The target was an archaeal sulfurtransferase of the TusA family, possibly a single domain of it, and the binder was a 122-residue nanobody.

Target sequence: MVEVLDCKGMMCPMPIVQLAKKMRTMKVGDELELLSDDVGSREDVPSWCQRTGNQLVEAKESGGVFSYRIRKLK

Starting nanobody: QVQLQESGGGLVQAGGSLRLSCAASGNISNIFSEGWYRQAPGKERELVAGIHSDGNTFYADSVKGRFTISRDNAKNTVYLQMNSLKPEDTAVYYCAVILFDEDEEGLLNVYWGQGTQVTVSS

Co-folded model of the target and the binder:
């Protein structure tokens, strides 16, 4: 199951702060979809995934909204 | 445990330049990113520029080509070079440091400076 974490309206770095908190409640192998309308997330999300060892499965952009599908690996 | 000291604000005429500095001290060994934000009267705080620990930079569209963020790791200081300033750049500028939490893996802690006033006159 993929949960949605809606961070639209939050500016950098708040989307990844929320992402980190949510990830702690998830099990390894679980996925979530992070939504953001903050352009800073385009740099923050991949960097956080790399630094923490989690997988950025997919990143999409439409109409000023960014969607990131992230799988917990650790 | 983290202290941020901002400097370099002031009054400048349109078209002029300022350089903001943010010196960080304390326990700053696990930086995720650093950045500059601003808040104009009656508006919400907004991102101006950021720099990740790997040196990758990003900017708000409104300042691209005019502002440059940089970091001096030896001094634990982040700079914002502001060129071609406009009256709409008038705001209190805040630096922020985002650190990984030492105990709770993956979590982030955000630390803010007290802000420095930048005023651009026409």
């Amino acid at each position: 199951m993929v949960e949605v974490l809606d961070c639209k309206g939050m500016m950098c770095p708040m989307p990844i702060v929320q992402l980190a908190k949510k990830m702690r409640t998830m099990k390894v192998g679980d996925e979530l979809e992070l939504l953001s309308d903050d352009v800073g997330s385009r740099e923050d999300v991949p960097s956080w995934c790399q630094r923490t060892g989690n997988q950025l499965v997919e990143a999409k952009e439409s109409g000023g909204v960014f969607s990131y599908r992230i799988r917990k690996l650790k | 445990q983290v202290q941020l000291q901002e400097s370099g604000g002031g009054l400048v005429q349109a078209g002029g330049s300022l350089r903001l500095s943010c010196a960080a001290s304390g326990n700053i060994s696990n930086i995720f990113s650093e950045g500059w934000y601003r808040q104009a009267p009656g508006k919400e705080r907004e991102l101006v520029a950021g720099i990740h620990s790997d040196g990758n930079t990003f900017y708000a569209d409104s300042v691209k080509g005019r502002f440059t963020i940089s970091r001096d790791n030896a001094k634990n200081t982040v700079y914002l070079q502001m060129n071609s300033l406009k009256p709409e750049d008038t705001a209190v500028y805040y630096c922020a440091v985002i650190l990984f939490d030492e105990d709770e893996e993956g979590l982030l802690n955000v630390y803010w400076g007290q802000g420095t006033q930048v005023t651009v006159s026409s």

The site on the target comprised a loop (Met11, Cys12, Pro13) and two helical stretches, one running from Ile16 to Arg24 and the other from Gly40 to Thr52. Nanobody residues are numbered sequentially, not by an antibody convention. All structures and binding outcomes came from computation, and none was measured in the laboratory.

## Variant 1: CDR1 and CDR3

F32Y/I98V came out behind the starting design in the prediction. The nanobody's Phe32 had nestled among the target's Ile16, Asp44, Ser47 and Trp48. Tyrosine added hydrogen bonds to the backbone of Asp44 and Trp48, but the neighboring Ile31 lost its backbone hydrogen bond to the target's Arg51, perhaps because accommodating the hydroxyl shifted the loop. Val98, like isoleucine, touched the target's Pro13.

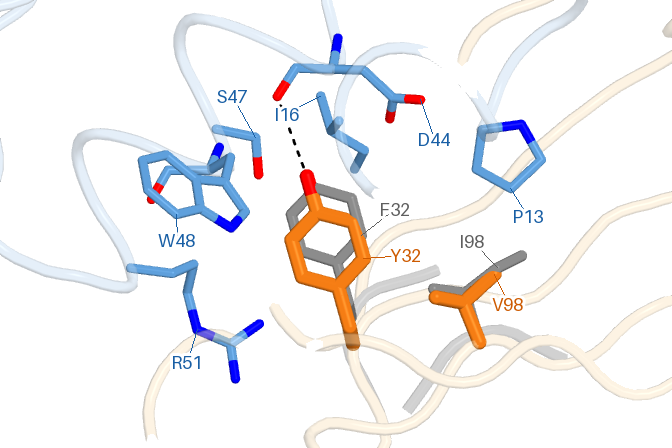
F32Y/I98V near the target's Pro13, Ile16, Asp44 and Trp48, with old side chains gray, new ones orange and target residues blue. These views use one predicted model apiece and draw its polar contacts as dashes; only those that persist from model to model count as bonds in the text.

## Variant 2: CDR3

I98T/L107Q was predicted to bind better and became the best design so far. Leu107 had lain along the target's Ala20, Lys21 and Arg24; glutamine stayed against Ala20 and hydrogen-bonded to its backbone. Thr98 only grazed Pro13. The new bond may have helped, but the two changes were not separated.

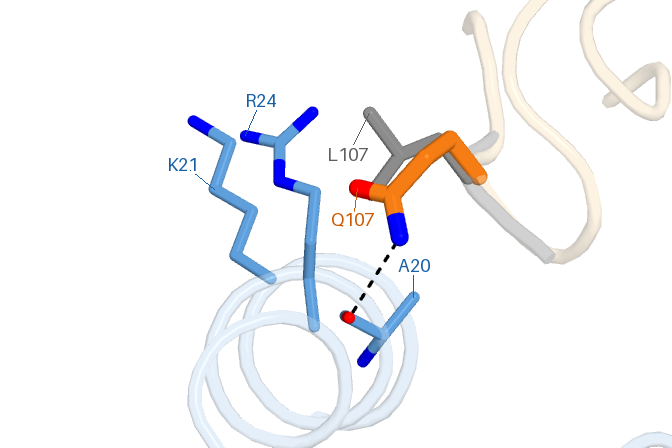
L107Q beside the target's Ala20, Lys21 and Arg24.

## Variant 3: Positions 106 and 107

Predicted affinity was lower with G106D/Q107D. In CDR3, Asp106 kept glycine's backbone hydrogen bond to the target's Trp48 and reached Thr52. Asp107 traded the Ala20 contacts for a salt bridge with Arg24, which may not have repaid the cost of partly desolvating two carboxylates.

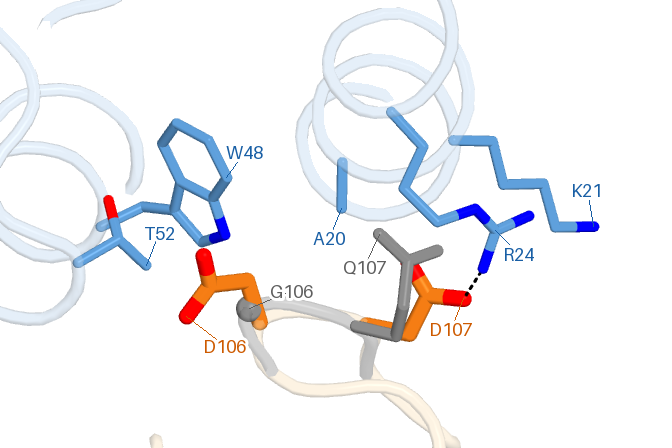
G106D/Q107D with the target's Ala20, Arg24, Trp48 and Thr52.

## Variant 4: Positions 100 and 110

F100G/V110L fell far behind in the prediction. In CDR3, Phe100 had covered the target's Arg51 and Thr52, and Val110 had rested against Pro13. The model could not place this variant reliably, so its contacts were unknown. Removing the ring and enlarging the valine were both plausible causes.

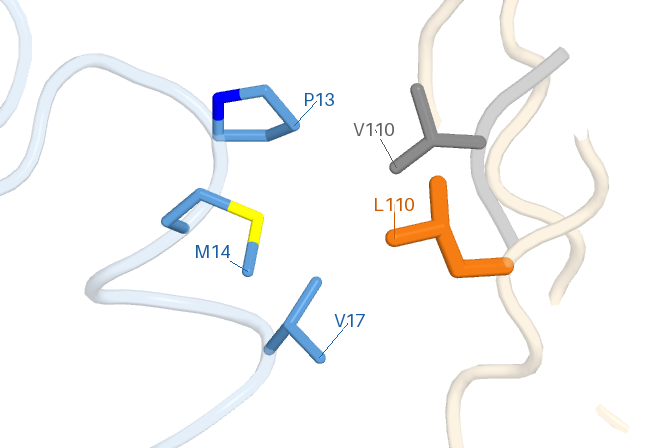
V110L near the target's Pro13, Met14 and Val17.

## Variant 5: CDR1 and CDR2

S33R/H52F was predicted to boost binding, and both changes were carried forward. Ser33 had made no consistent contact, whereas arginine formed a salt bridge with the target's Asp44. Phe52 gave up histidine's hydrogen bond to that aspartate and lay against Glu43 and Ser47. The pair seemed to divide the work, one supplying charge and the other surface, though the nanobody's Leu47 and Phe58 lost touch with the target's Cys12.

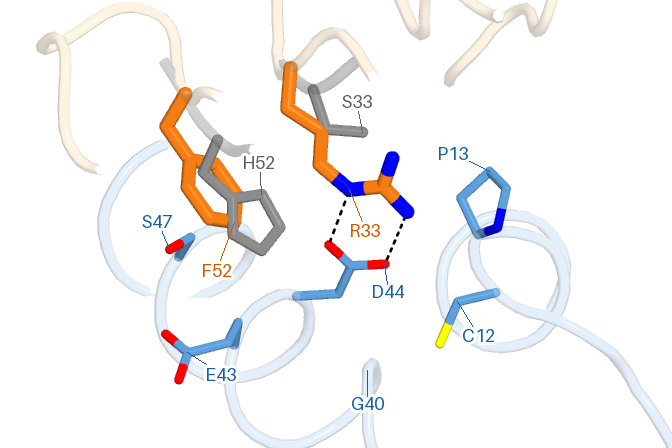
S33R/H52F with the target's Glu43, Asp44 and Ser47.

## Variant 6: Position 52

F52L was computed to be unfavorable. Leucine in CDR2 touched the same target residues, Glu43 and Ser47, so the contacts did not explain the loss. A flat ring may simply have fitted this helix face more closely.

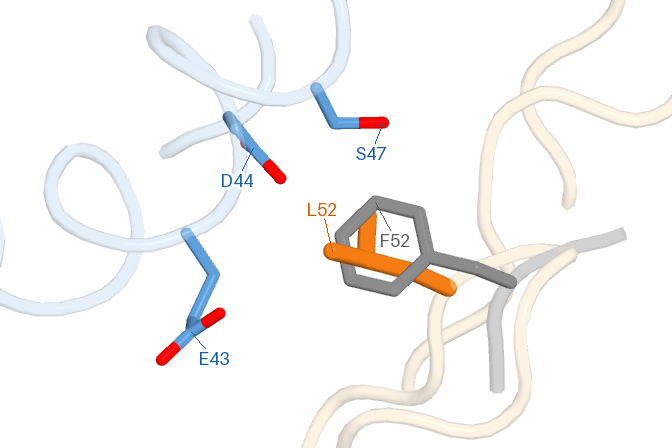
F52L beside the target's Glu43, Asp44 and Ser47.

## Variant 7: Positions 104 and 106

E104L/G106R was predicted to bind far worse. In the best design so far, Glu104 of CDR3 formed a salt bridge with the target's Arg24, which leucine merely brushed. Arg106 replaced the Trp48 hydrogen bond with one to the backbone of Thr52 and approached Lys74, while the nanobody's Gln107 came away from Ala20. Both changes made the loop more positive, probably a poor match for this basic patch.

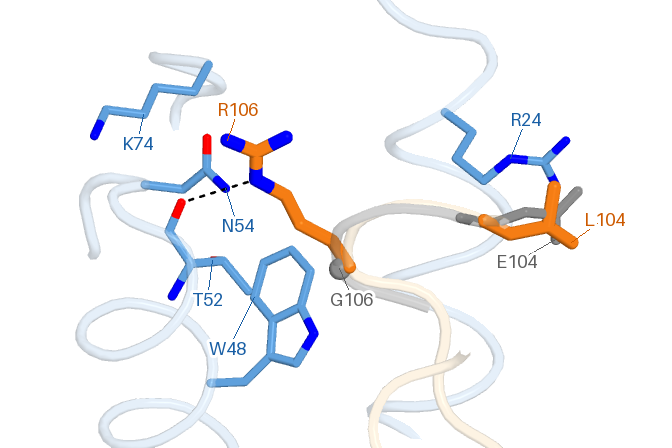
E104L/G106R with the target's Arg24, Trp48, Thr52 and Lys74.

## Variant 8: CDR2 and CDR3

With N56Q/Q107R, predicted affinity was much lower. Position 56 scarcely reached the target's Glu43 with either amide. Arg107 abandoned Ala20 and sat close to the target's Arg24, and the nanobody's Leu108 lost contact with Val17. Repulsion between the arginines was the likeliest explanation.

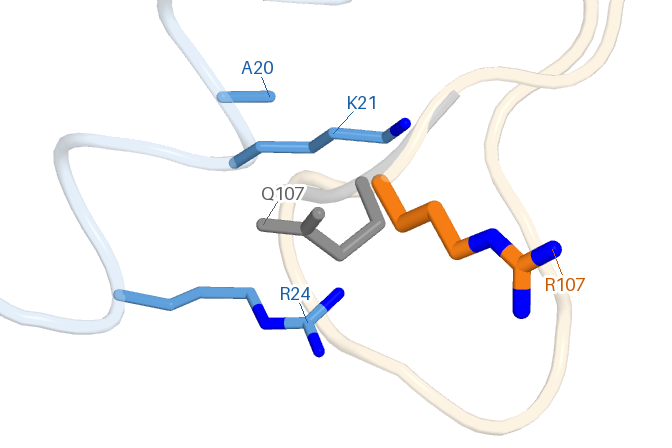
Q107R near the target's Ala20, Lys21 and Arg24.

## Variant 9: Position 98

T98I came out ahead in the prediction and was kept. Restoring the original isoleucine in CDR3 turned a glancing contact with the target's Pro13 into proper packing, presumably because the larger, nonpolar side chain suited the proline ring. This suggested that variant 2 had gained despite its threonine.

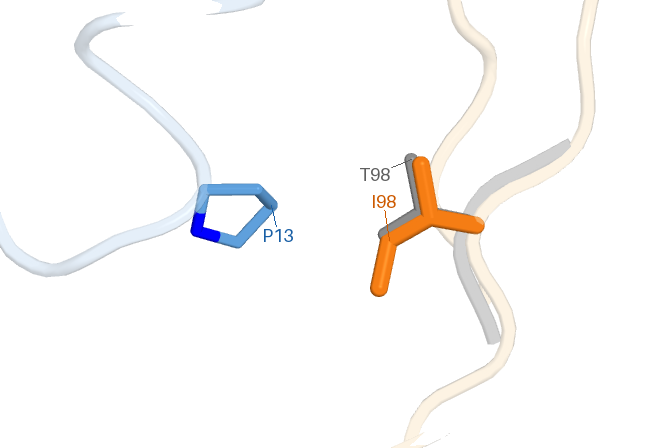
T98I beside the target's Pro13.

## Variant 10: Position 100

F100Q was predicted to diminish binding greatly. Glutamine still touched the target's Arg51 but not Thr52. CDR3 made new contacts with Val17 and Lys21, yet three links disappeared: from the nanobody's Ile31, Glu104 and Gly106 to the target's Arg51, Arg24 and Trp48, respectively. The phenyl ring apparently helped hold the surrounding loops in position.

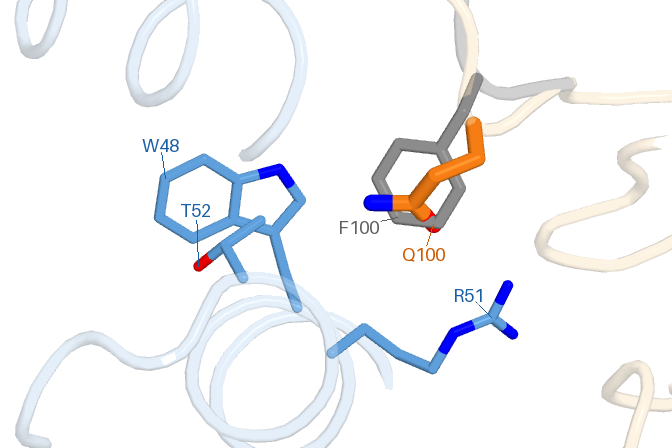
F100Q with the target's Trp48, Arg51 and Thr52.

## Variant 11: Positions 53 and 107

S53G/Q107L left predicted binding about the same and was not adopted. Glycine in CDR2 lost serine's hydrogen bond to the target's Arg51, while the nanobody's Asn30 gained one. Leu107 exchanged the Ala20 hydrogen bond for broader contact with Ala20, Lys21 and Arg24. Glutamine's advantage over leucine thus remained uncertain.

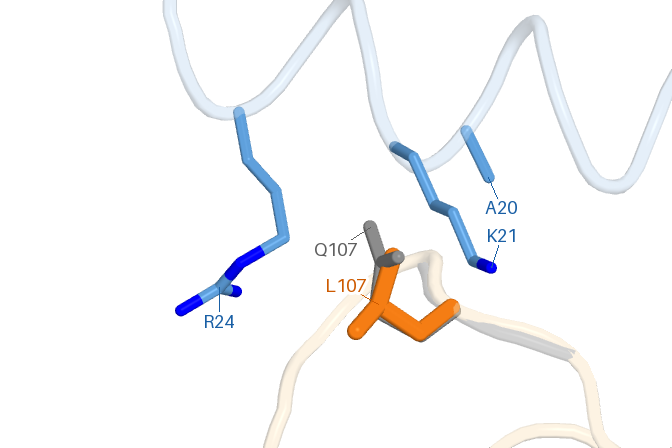
Q107L beside the target's Ala20, Lys21 and Arg24.

## Variant 12: Positions 33 and 106

R33W/G106R came out far behind in the prediction, with no dependable binding arrangement. Tryptophan in CDR1 could not reproduce the salt bridge to the target's Asp44, and arginine again replaced the CDR3 glycine that had bonded to Trp48. Either could have been responsible.

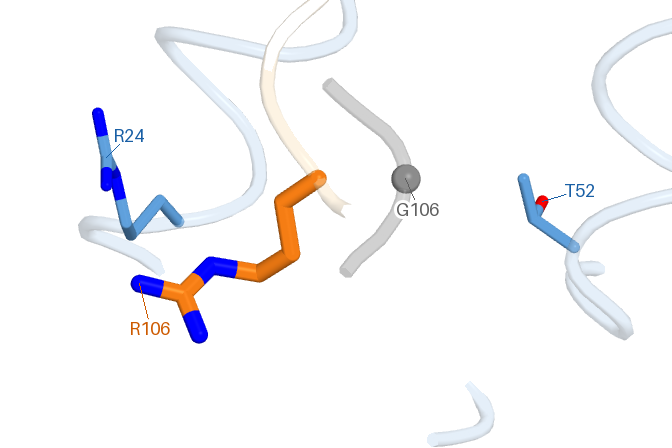
G106R near the target's Arg24 and Thr52, with the variant laid onto the earlier design's pose.

## Variant 13: Positions 98 and 110

I98V/V110W was computed to be strongly unfavorable. Both CDR3 positions still touched the target's Pro13, and tryptophan also reached Met14 and Val17. The added contacts did not account for the loss, although the indole may have been too bulky here.

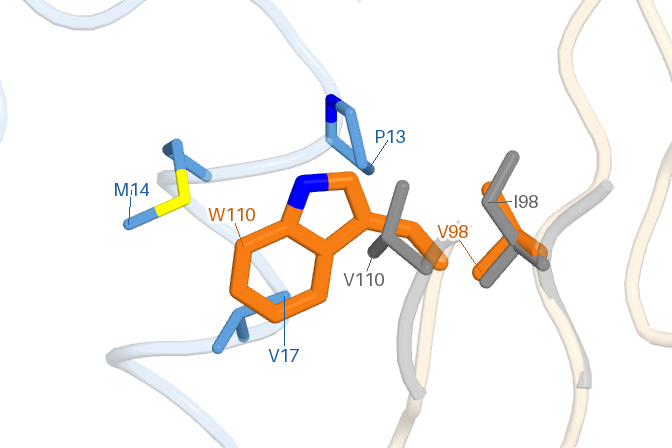
I98V/V110W with the target's Pro13, Met14 and Val17.

## Variant 14: Positions 100 and 106

F100R/G106N was predicted to bind worse. Arg100 put a positive charge beside the target's Arg51, where the phenyl ring had been, and the nanobody's Ile31 lost its hydrogen bond to that residue. Asn106 preserved the backbone bond to Trp48 and touched Thr52, making position 100 the more likely cause.

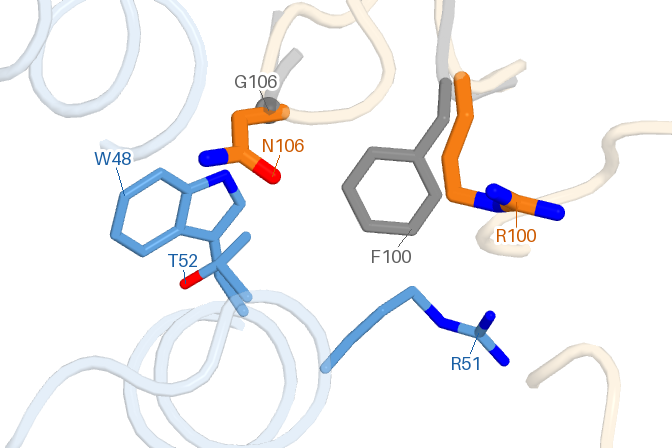
F100R/G106N with the target's Trp48, Arg51 and Thr52.

## Variant 15: Position 53

Predicted affinity was essentially unchanged by S53T, and serine stayed. Threonine lost the hydrogen bond to the target's Arg51, and a few packing contacts lapsed elsewhere, while the nanobody's Asn56 gained a hydrogen bond to Glu43. As in variant 11, the serine's bond seemed dispensable.

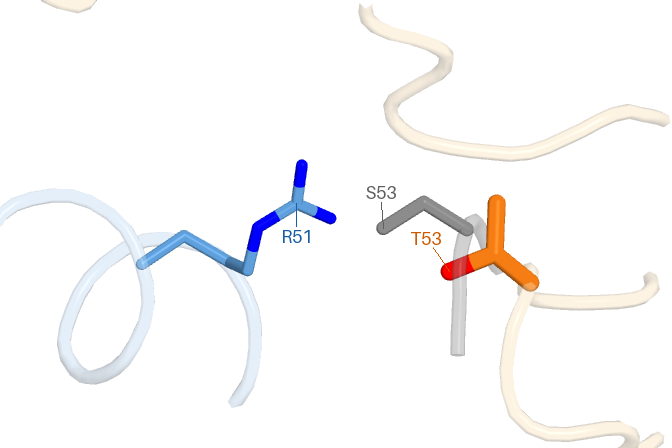
S53T beside the target's Arg51.

## Variant 16: CDR1

I31T/F32H was predicted to diminish binding. Thr31 kept the backbone hydrogen bond to the target's Arg51. His32 hydrogen-bonded to Asp44 and still touched Ile16 and Ser47, but no longer Trp48. As with tyrosine, added polarity seemed a poor exchange for phenylalanine's fit, though neither was tested alone.

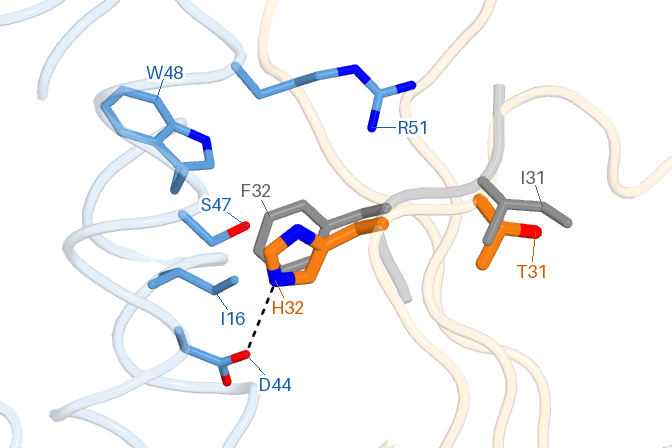
I31T/F32H with the target's Ile16, Asp44, Trp48 and Arg51.

## Variant 17: Positions 33 and 58

For R33N/F58H, predicted affinity was lower. Asn33 reduced the salt bridge with the target's Asp44 to a hydrogen bond, probably a weaker link, while His58 in CDR2 retained phenylalanine's contact with Glu43. The nanobody's framework residue Tyr37 also lost its hold on Met11 and Cys12.

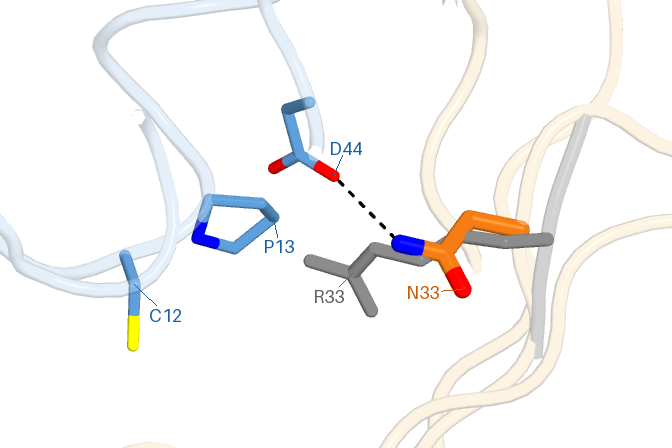
R33N near the target's Cys12, Pro13 and Asp44.

## What the predictions favored

The best design overall was variant 9, which differed from the start by S33R/H52F/L107Q. It was predicted to bind far better, with a confidently modelled interface.

Final nanobody: QVQLQESGGGLVQAGGSLRLSCAASGNISNIFREGWYRQAPGKERELVAGIFSDGNTFYADSVKGRFTISRDNAKNTVYLQMNSLKPEDTAVYYCAVILFDEDEEGQLNVYWGQGTQVTVSS

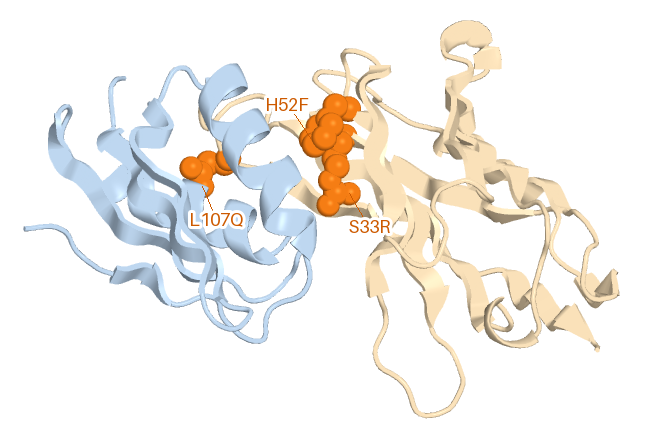
The final complex, with the target pale blue, the nanobody pale orange and side chains that differ from the start as orange spheres.

The predictions favored a largely nonpolar center. Single changes supported the nanobody's Phe100 over the target's Arg51 and Thr52, Phe52 against Glu43 and Ser47, and Ile98 on Pro13. Paired changes pointed to keeping Phe32 beside Trp48 and a compact Val110 on Pro13. The nanobody's Leu108 and framework residues Tyr37, Arg45 and Trp112 also contacted the target but were never varied.

Around that center, the model preferred complementary charges: the nanobody's Arg33 opposite the target's Asp44, and Glu104 opposite Arg24. Glycine at nanobody position 106 and an uncharged glutamine or leucine at 107 fared best, while position 53 tolerated other small residues. The changes to avoid, judged mostly from pairs, were arginine at 100, 106 or 107 facing the target's basic surface, aspartates at 106 and 107 together, extra bulk at 110, and polar replacements for the phenylalanines at 32 and 100.